# A helical minibinder on a Sphingobacteriaceae cAMP-binding domain

The binder covers a surface formed by the target's N-terminal loop and helix, neighbouring strands, and helices near the C-terminus. The target is a cAMP-binding domain of the kind found in CRP and in regulatory subunits of cAMP-dependent protein kinases.

Target sequence: MKQTYHTPASAFVPLLFYWTHYCPLDVSHHEWLHIHGKELTAKRGTRLFEPGDRGDYVYFVCDGLLATAWWDAEGNRRIDRFLPPLHSALTRNNLYTHRQVDYEVVALRKSVLICIPANALKAYKETCTEANTLVHVMEQKKLKQYRKKSRLMLIKHEIARYRAFATDDYMKSMRLLTFQEEQADYLGISRRTIARAMEQL

Starting binder, 79 residues: MKVRRALRKLWFNVGLLVGDEVDIDVEEAVEVKQSLAGDDDEKAVEAAMEYLDEHVGIEDLSDEFKYYARELLKWFLSR

In silico complex, binder last:
Amino acid sequence: MKQTYHTPASAFVPLLFYWTHYCPLDVSHHEWLHIHGKELTAKRGTRLFEPGDRGDYVYFVCDGLLATAWWDAEGNRRIDRFLPPLHSALTRNNLYTHRQVDYEVVALRKSVLICIPANALKAYKETCTEANTLVHVMEQKKLKQYRKKSRLMLIKHEIARYRAFATDDYMKSMRLLTFQEEQADYLGISRRTIARAMEQL
Amino acid sequence: MKVRRALRKLWFNVGLLVGDEVDIDVEEAVEVKQSLAGDDDEKAVEAAMEYLDEHVGIEDLSDEFKYYARELLKWFLSR
Repeated sequence: MKQTYHTPASAFVPLLFYWTHYCPLDVSHHEWLHIHGKELTAKRGTRLFEPGDRGDYVYFVCDGLLATAWWDAEGNRRIDRFLPPLHSALTRNNLYTHRQVDYEVVALRKSVLICIPANALKAYKETCTEANTLVHVMEQKKLKQYRKKSRLMLIKHEIARYRAFATDDYMKSMRLLTFQEEQADYLGISRRTIARAMEQL
Repeated sequence: MKVRRALRKLWFNVGLLVGDEVDIDVEEAVEVKQSLAGDDDEKAVEAAMEYLDEHVGIEDLSDEFKYYARELLKWFLSR
């Protein structure tokens, strides 16, 4: 039976809050995290990653708001995922490839993050069950986000699409944390459409 | 304002972890407990933990979950 280990308040607390929800941790997990995790504060508008950058990381959000974003053929910003606290972004397609993702990671607000080198996490998960659990639940959260967005984007009527976004159990939290211009980039609709949809809610 | 902001962040994070099983009205939780705590950090922590026990709807929250929920609120208050 693993002994529970407690640490003082720090930027690691949000990650530990997330991780310990899924499995118990001991001192070795805390030591690993302090060795390999780096607290990072990002100003609003910071582009934490774009394709071609040197090095690959997992960015775990402790406070603030990140997004994964790209630019469509018409030059409009598109947001794939909002990343509020307890969400994360990996800058390559998976831990087993060197191919980087094709989107930017940006801070939509001043944010506090834990930054972990992708290769350190890959190595740890291969020898530590609890690290493998962490990677698994982080990827499941990403899958949930994409599944929900995929269903939203199939709704052709833009007002109905916004209402589904605004009332979904998970997405209603994203609506409360984001500006309408960001929601427009996320859903591929105009701010005027959002205003009309809000009148009918 | 410091306490209200921290409580909102706590309840959002709790809701993200347990939201598949319970809904949390973040603004209601903030409003009730901020009025009890004022700007006293220790009272805010105590009020939040009481609300968690009373209103989240998970009858057997683990000691570890409660510990890290408390530490998370302390972290938000320290910022």

All structures and binding outcomes here are computer predictions, not measurements. Each mutant is built on and compared with the template, the best design so far. Mutations always refer to the binder, which meets the target mainly through its helices 1 and 4.

## Helix 4 and the edge of helix 1

Introduced into the template, Glu64→Arg/Phe76→Trp produces a predicted loss in binding. Near the start of helix 4, Glu64 lies against target Thr20, whereas the longer, positive arginine reaches Pro24 instead. At the far end, Phe76 grazes target Cys62 and Asp63, and tryptophan adds a hydrogen bond to the Cys62 backbone. Binder Leu17 trades target Leu86 for Tyr22. Either mutation could be responsible.

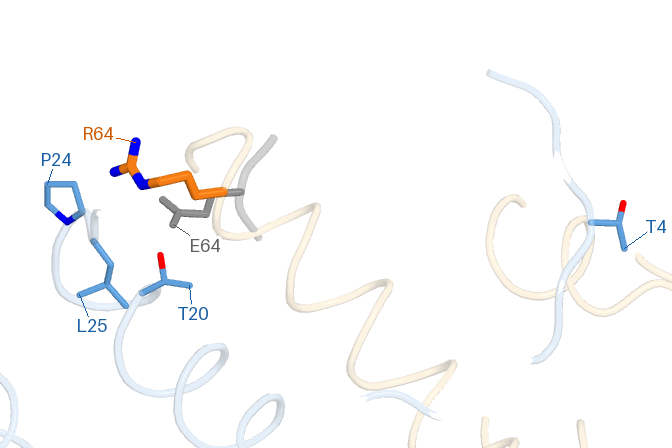
Glu64→Arg near target Thr20 and Pro24, with the old side chain gray, the new one orange and target residues blue. In every panel, a dashed line is a polar contact in that particular model; only those that persist from model to model count as bonds in the text.

The computed change in binding for Phe12→Gly/Phe76→Ala is a decrease. Phe12, on helix 1, rests on target Ser173 and Leu177. Neither glycine nor alanine keeps a steady contact, so lost hydrophobic surface is a likely cause, and glycine may also loosen the helix.

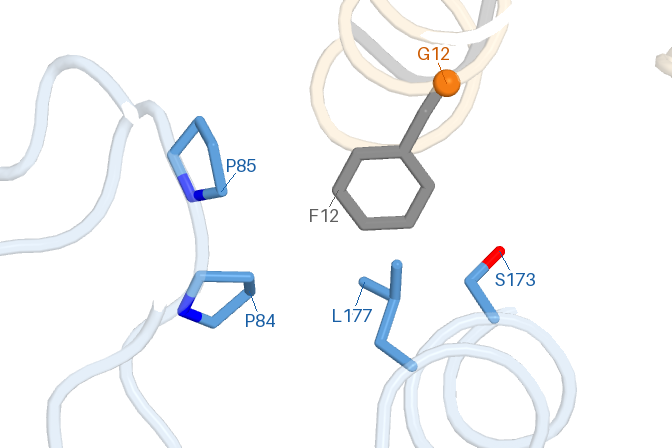
Phe12→Gly with target Ser173 and Leu177.

In the presence of Phe65→Ile/Ala69→Gly, predicted binding appears greatly diminished. Phe65 meets the ring of target Phe17, while isoleucine sits against Thr20 and His21. Position 69 only brushes target Phe17 before and after. Binder Trp75 also loses its hydrogen bond to the target Ser10 backbone. Losing an aromatic pairing while adding a flexible glycine to helix 4 may explain the large drop.

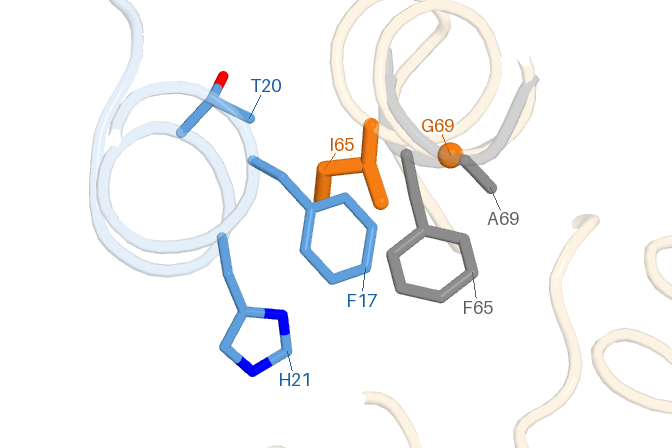
Phe65→Ile/Ala69→Gly with target Phe17, Thr20 and His21.

## Positions 12 and 67–69

Placed in the template, Phe12→Tyr/Tyr68→Leu gives a loss in modelled binding. Tyr12 keeps target Leu177 and exchanges Ser173 for Leu176. Leu68 retains the tyrosine's contacts with target Leu16, Phe17 and Thr20 but has no hydroxyl to bond to the Tyr5 backbone. The bond from binder Trp75 to target Ser10 disappears too.

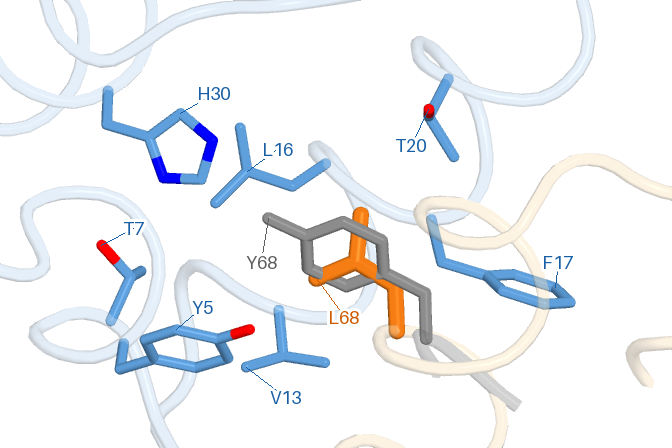
Tyr68→Leu with target Tyr5, Leu16, Phe17 and Thr20.

For Phe12→Ile/Tyr68→Met, the predicted change in binding is essentially none. Ile12 holds only target Leu177, and Met68 keeps Leu16 and Phe17 while giving up Thr20 and the Tyr5 bond. Binder Leu16 gains target Pro84, Ser173 and a backbone hydrogen bond to Lys141, which may compensate. The Tyr5 bond thus seems dispensable, and its absence alone is unlikely to explain the previous mutant. The template stays.

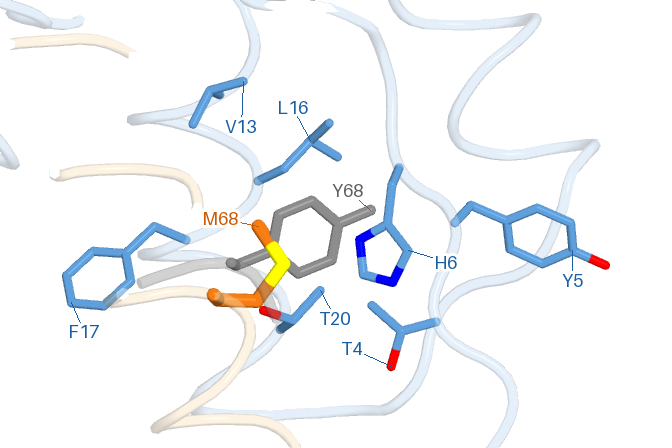
Tyr68→Met with target Tyr5, Leu16, Phe17 and Thr20.

With Tyr67→Ser/Tyr68→Leu/Ala69→Tyr present, predicted binding appears sharply diminished. The mutant cannot be placed reliably on the target, so its contacts are unknown. In the template, Tyr67 lies against target His6 and bonds to the Thr7 backbone. Removing both tyrosines and adding a bulky ring where Ala69 approaches target Phe17 could disrupt this whole face.

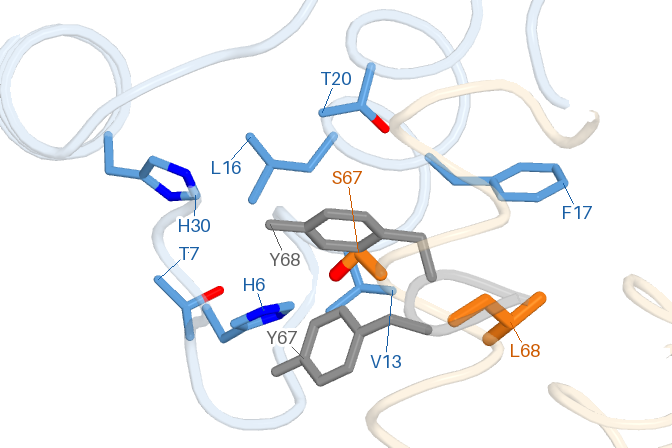
Tyr67→Ser/Tyr68→Leu laid onto the template's pose, with target His6, Thr7, Leu16 and Phe17.

## Around target Phe17 and Cys62

Introducing Leu17→Gln/Trp75→Gln produces a loss in expected binding. Leu17, on helix 1, nestles among target Phe17, Tyr18, His21 and Leu86. Glutamine loses Leu86 but adds hydrogen bonds involving target Tyr18 and Tyr22. Trp75 spans target Ser10, Ala11, Pro14, Cys62, Asp63 and Val112, whereas Gln75 keeps the Ser10 backbone bond and otherwise touches only Val13. The binder shifts, and the polar gains apparently cannot replace the nonpolar burial.

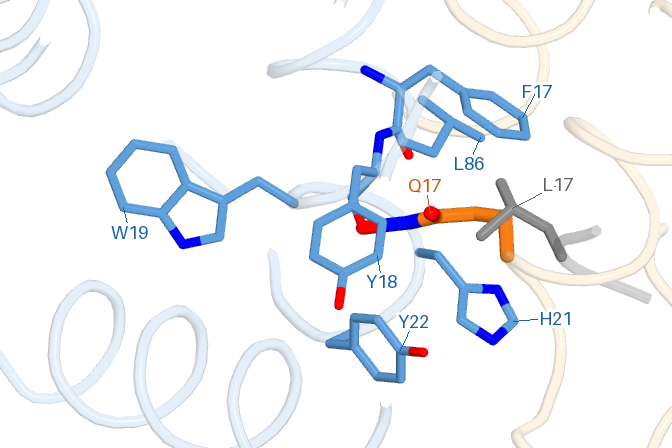
Leu17→Gln with target Phe17, Tyr18, His21, Tyr22 and Leu86.

The modelled binding change for Lys9→Tyr/Phe65→Glu is a decrease. On helix 1, Lys9 forms a salt bridge with target Asp63, which tyrosine trades for a bond to the Cys62 backbone and contact with Pro85. Glu65 leaves target Phe17 for Thr20 and His21, hydrogen-bonding to the histidine. A charge pair and a ring pairing go together, so either may matter.

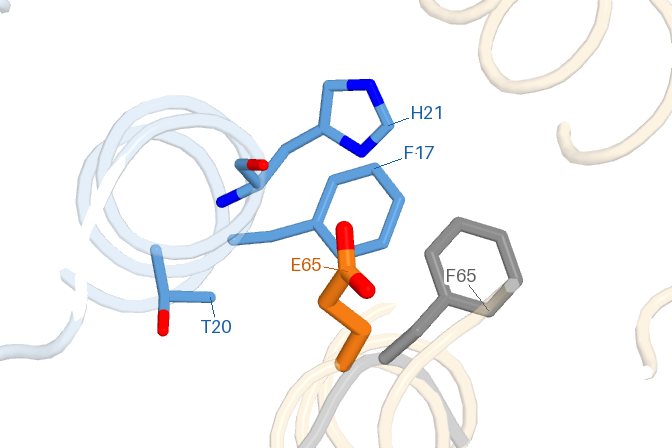
Phe65→Glu with target Phe17, Thr20 and His21.

In the presence of Glu64→Asp/Phe65→Tyr, computed binding appears diminished. The shorter Asp64 still touches target Thr20, and Tyr65 keeps Phe17 while adding Thr20 and His21. Binder Leu17 loses target Leu86, but other contacts grow, so the contacts give no clear explanation.

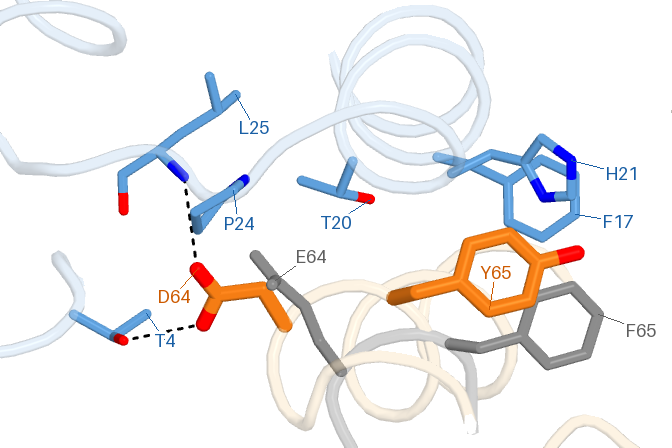
Glu64→Asp/Phe65→Tyr with target Phe17, Thr20 and His21.

## Helix 1 and the loops

Introduced into the template, Val18→Leu/Ser62→Pro produces a predicted gain in binding. Position 18 only skims target His21 with either side chain. Ser62, in the loop before helix 4, has no steady contact, but proline settles against His21 and may stiffen the entry to the helix. Binder Leu16 gains target Pro84, Pro85 and a backbone bond to Lys141, while Phe12 loses target Leu177. Both mutations are carried forward.

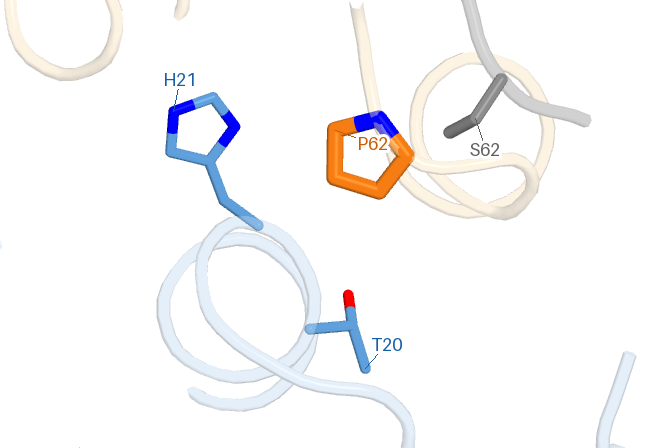
Ser62→Pro with target Thr20 and His21.

The computed change in binding for Asn13→Thr/Val32→Glu is an increase. Asn13 touches target Leu86, and threonine also reaches Phe17, its methyl group plausibly suiting these nonpolar neighbours. Position 32, on helix 2, makes no steady contact either way, though an indirect effect is possible. Binder Glu71 gains a bond to the target Ala9 backbone. The pair joins the template.

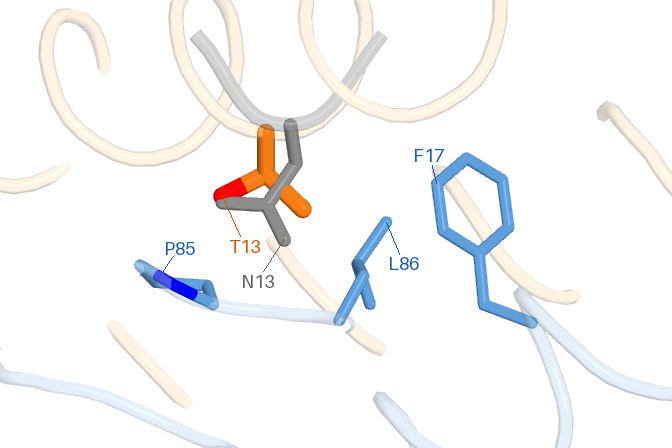
Asn13→Thr with target Phe17 and Leu86.

With Asp23→Glu/Asp63→Glu present, predicted binding appears diminished. Neither aspartate holds a steady contact. The longer Glu23, in the loop after helix 1, reaches a salt bridge with target Lys172, while Glu63 on helix 4 stays unengaged. Binder Leu16 loses target Pro85, but the contacts do not readily account for the decline.

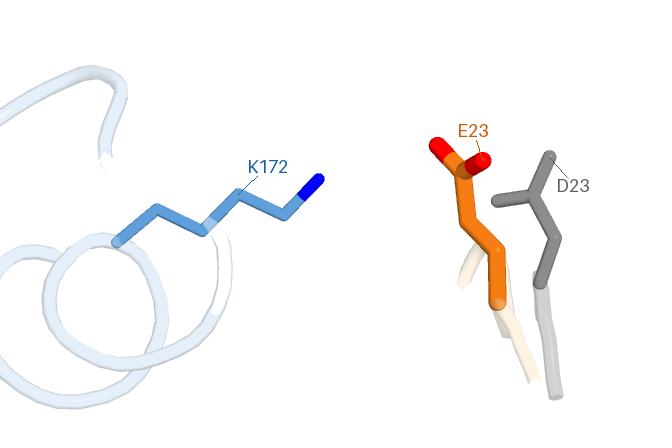
Asp23→Glu with target Lys172.

## Along helix 4

Placed in the template, Leu61→Glu/Tyr67→Phe gives a loss in modelled binding. Loop residue Leu61 grazes target His21, and glutamate hydrogen-bonds to it, but binder Pro62 loses its contact there. Without the tyrosine hydroxyl, Phe67 leaves target His6 and only brushes Thr7. Binder Thr13 also loses target Phe17. The new bond seems poor payment for this packing.

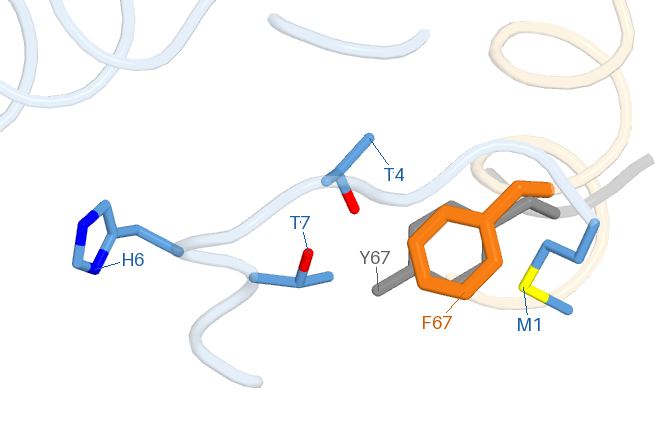
Tyr67→Phe with target His6 and Thr7.

For Glu71→Tyr/Phe76→Trp, the predicted change in binding is a large decrease. Tyr71 keeps target Val13 but loses the glutamate's bond to the Ala9 backbone. Trp76 keeps target Asp63, adds Pro85 and again bonds to the Cys62 backbone. Binder Leu72 loses target Val13, and Thr13 loses target Phe17. Two bulkier rings may pry helix 4 from its seat.

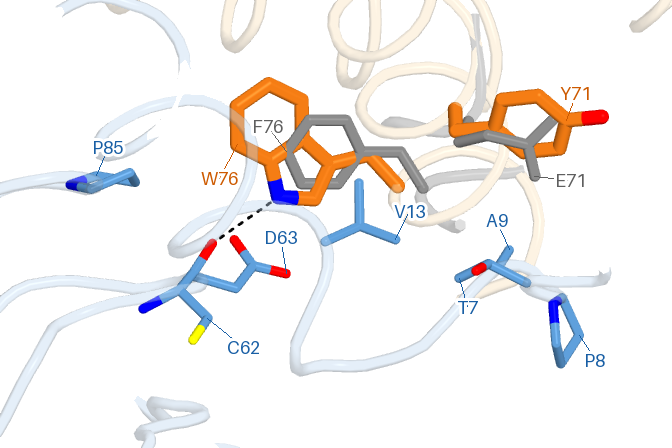
Glu71→Tyr/Phe76→Trp with target Ala9, Val13, Cys62, Asp63 and Pro85.

In the presence of Trp11→Phe/Asp23→Glu/Glu64→Gln, computed binding appears enhanced. Position 11, on helix 1, has no steady contact with either ring. Glu23 again pairs with target Lys172, though it lies near the like-charged Asp169. Glu64 only skims target Thr4 and Thr20 in this template, whereas glutamine rests on Thr20 and Leu25 and bonds to the Leu25 backbone, which its amide can do as a donor. Binder Asp20 regains a salt bridge with target Lys144. Since Glu23 also appears in a mutant predicted to be weaker, Gln64 is a plausible contributor, though it is not isolated. All three are kept.

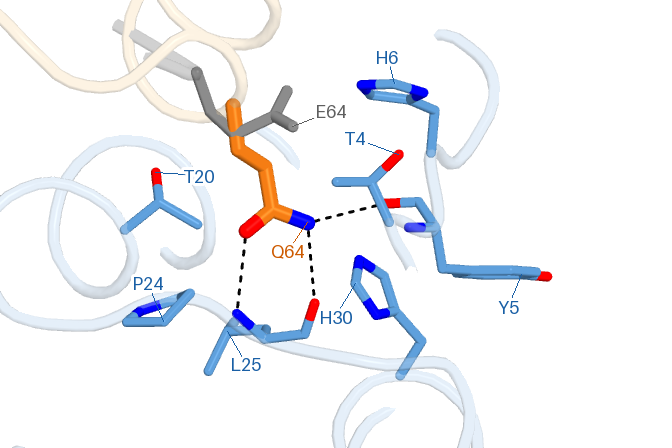
Glu64→Gln with target Thr4, Thr20 and Leu25.

## The complex

This last mutant is the best overall, with a confidently modelled interface and far better predicted binding than the start. It carries Trp11→Phe/Asn13→Thr/Val18→Leu/Asp23→Glu/Val32→Glu/Ser62→Pro/Glu64→Gln.

Final binder: MKVRRALRKLFFTVGLLLGDEVEIDVEEAVEEKQSLAGDDDEKAVEAAMEYLDEHVGIEDLPDQFKYYARELLKWFLSR

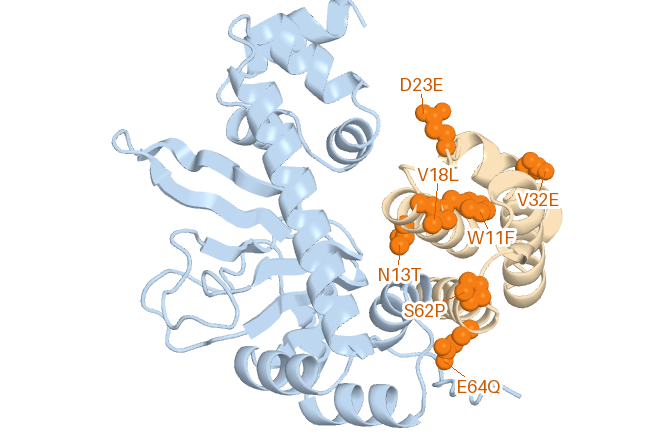
The whole final complex, with the target pale blue, the binder pale orange and side chains that differ from the start as orange spheres.

## What the target wants

The predictions favor a nonpolar core around target Phe17, built from binder Leu17, Phe65, Tyr68, Ala69 and Leu72, with the broad ring of Trp75 covering target Pro14, Cys62 and Val112. Binder Phe12 and Leu16 extend the packing to target Leu177 and Pro84. Positions 12 and 68 seem to need hydrophobic bulk, with isoleucine and methionine tolerated together.

At the rim, they favor binder Lys9 opposite target Asp63, acidic residues at 20 and 23 facing target Lys144 and Lys172, and a neutral amide at 64 for the target Leu25 backbone. Binder Tyr67, Glu71, Thr13 and Pro62 also belong to the favored design, although the proline's His21 contact does not persist in the final model.

The predictions disfavor mutants that replace binder Phe65, put glycine in the contact helices, make positions 17 and 75 polar, or enlarge 69, 71 or 76. Because every mutation comes with a partner, these preferences remain inferences. Above all, a new hydrogen bond is no assurance of better predicted binding when it costs established packing.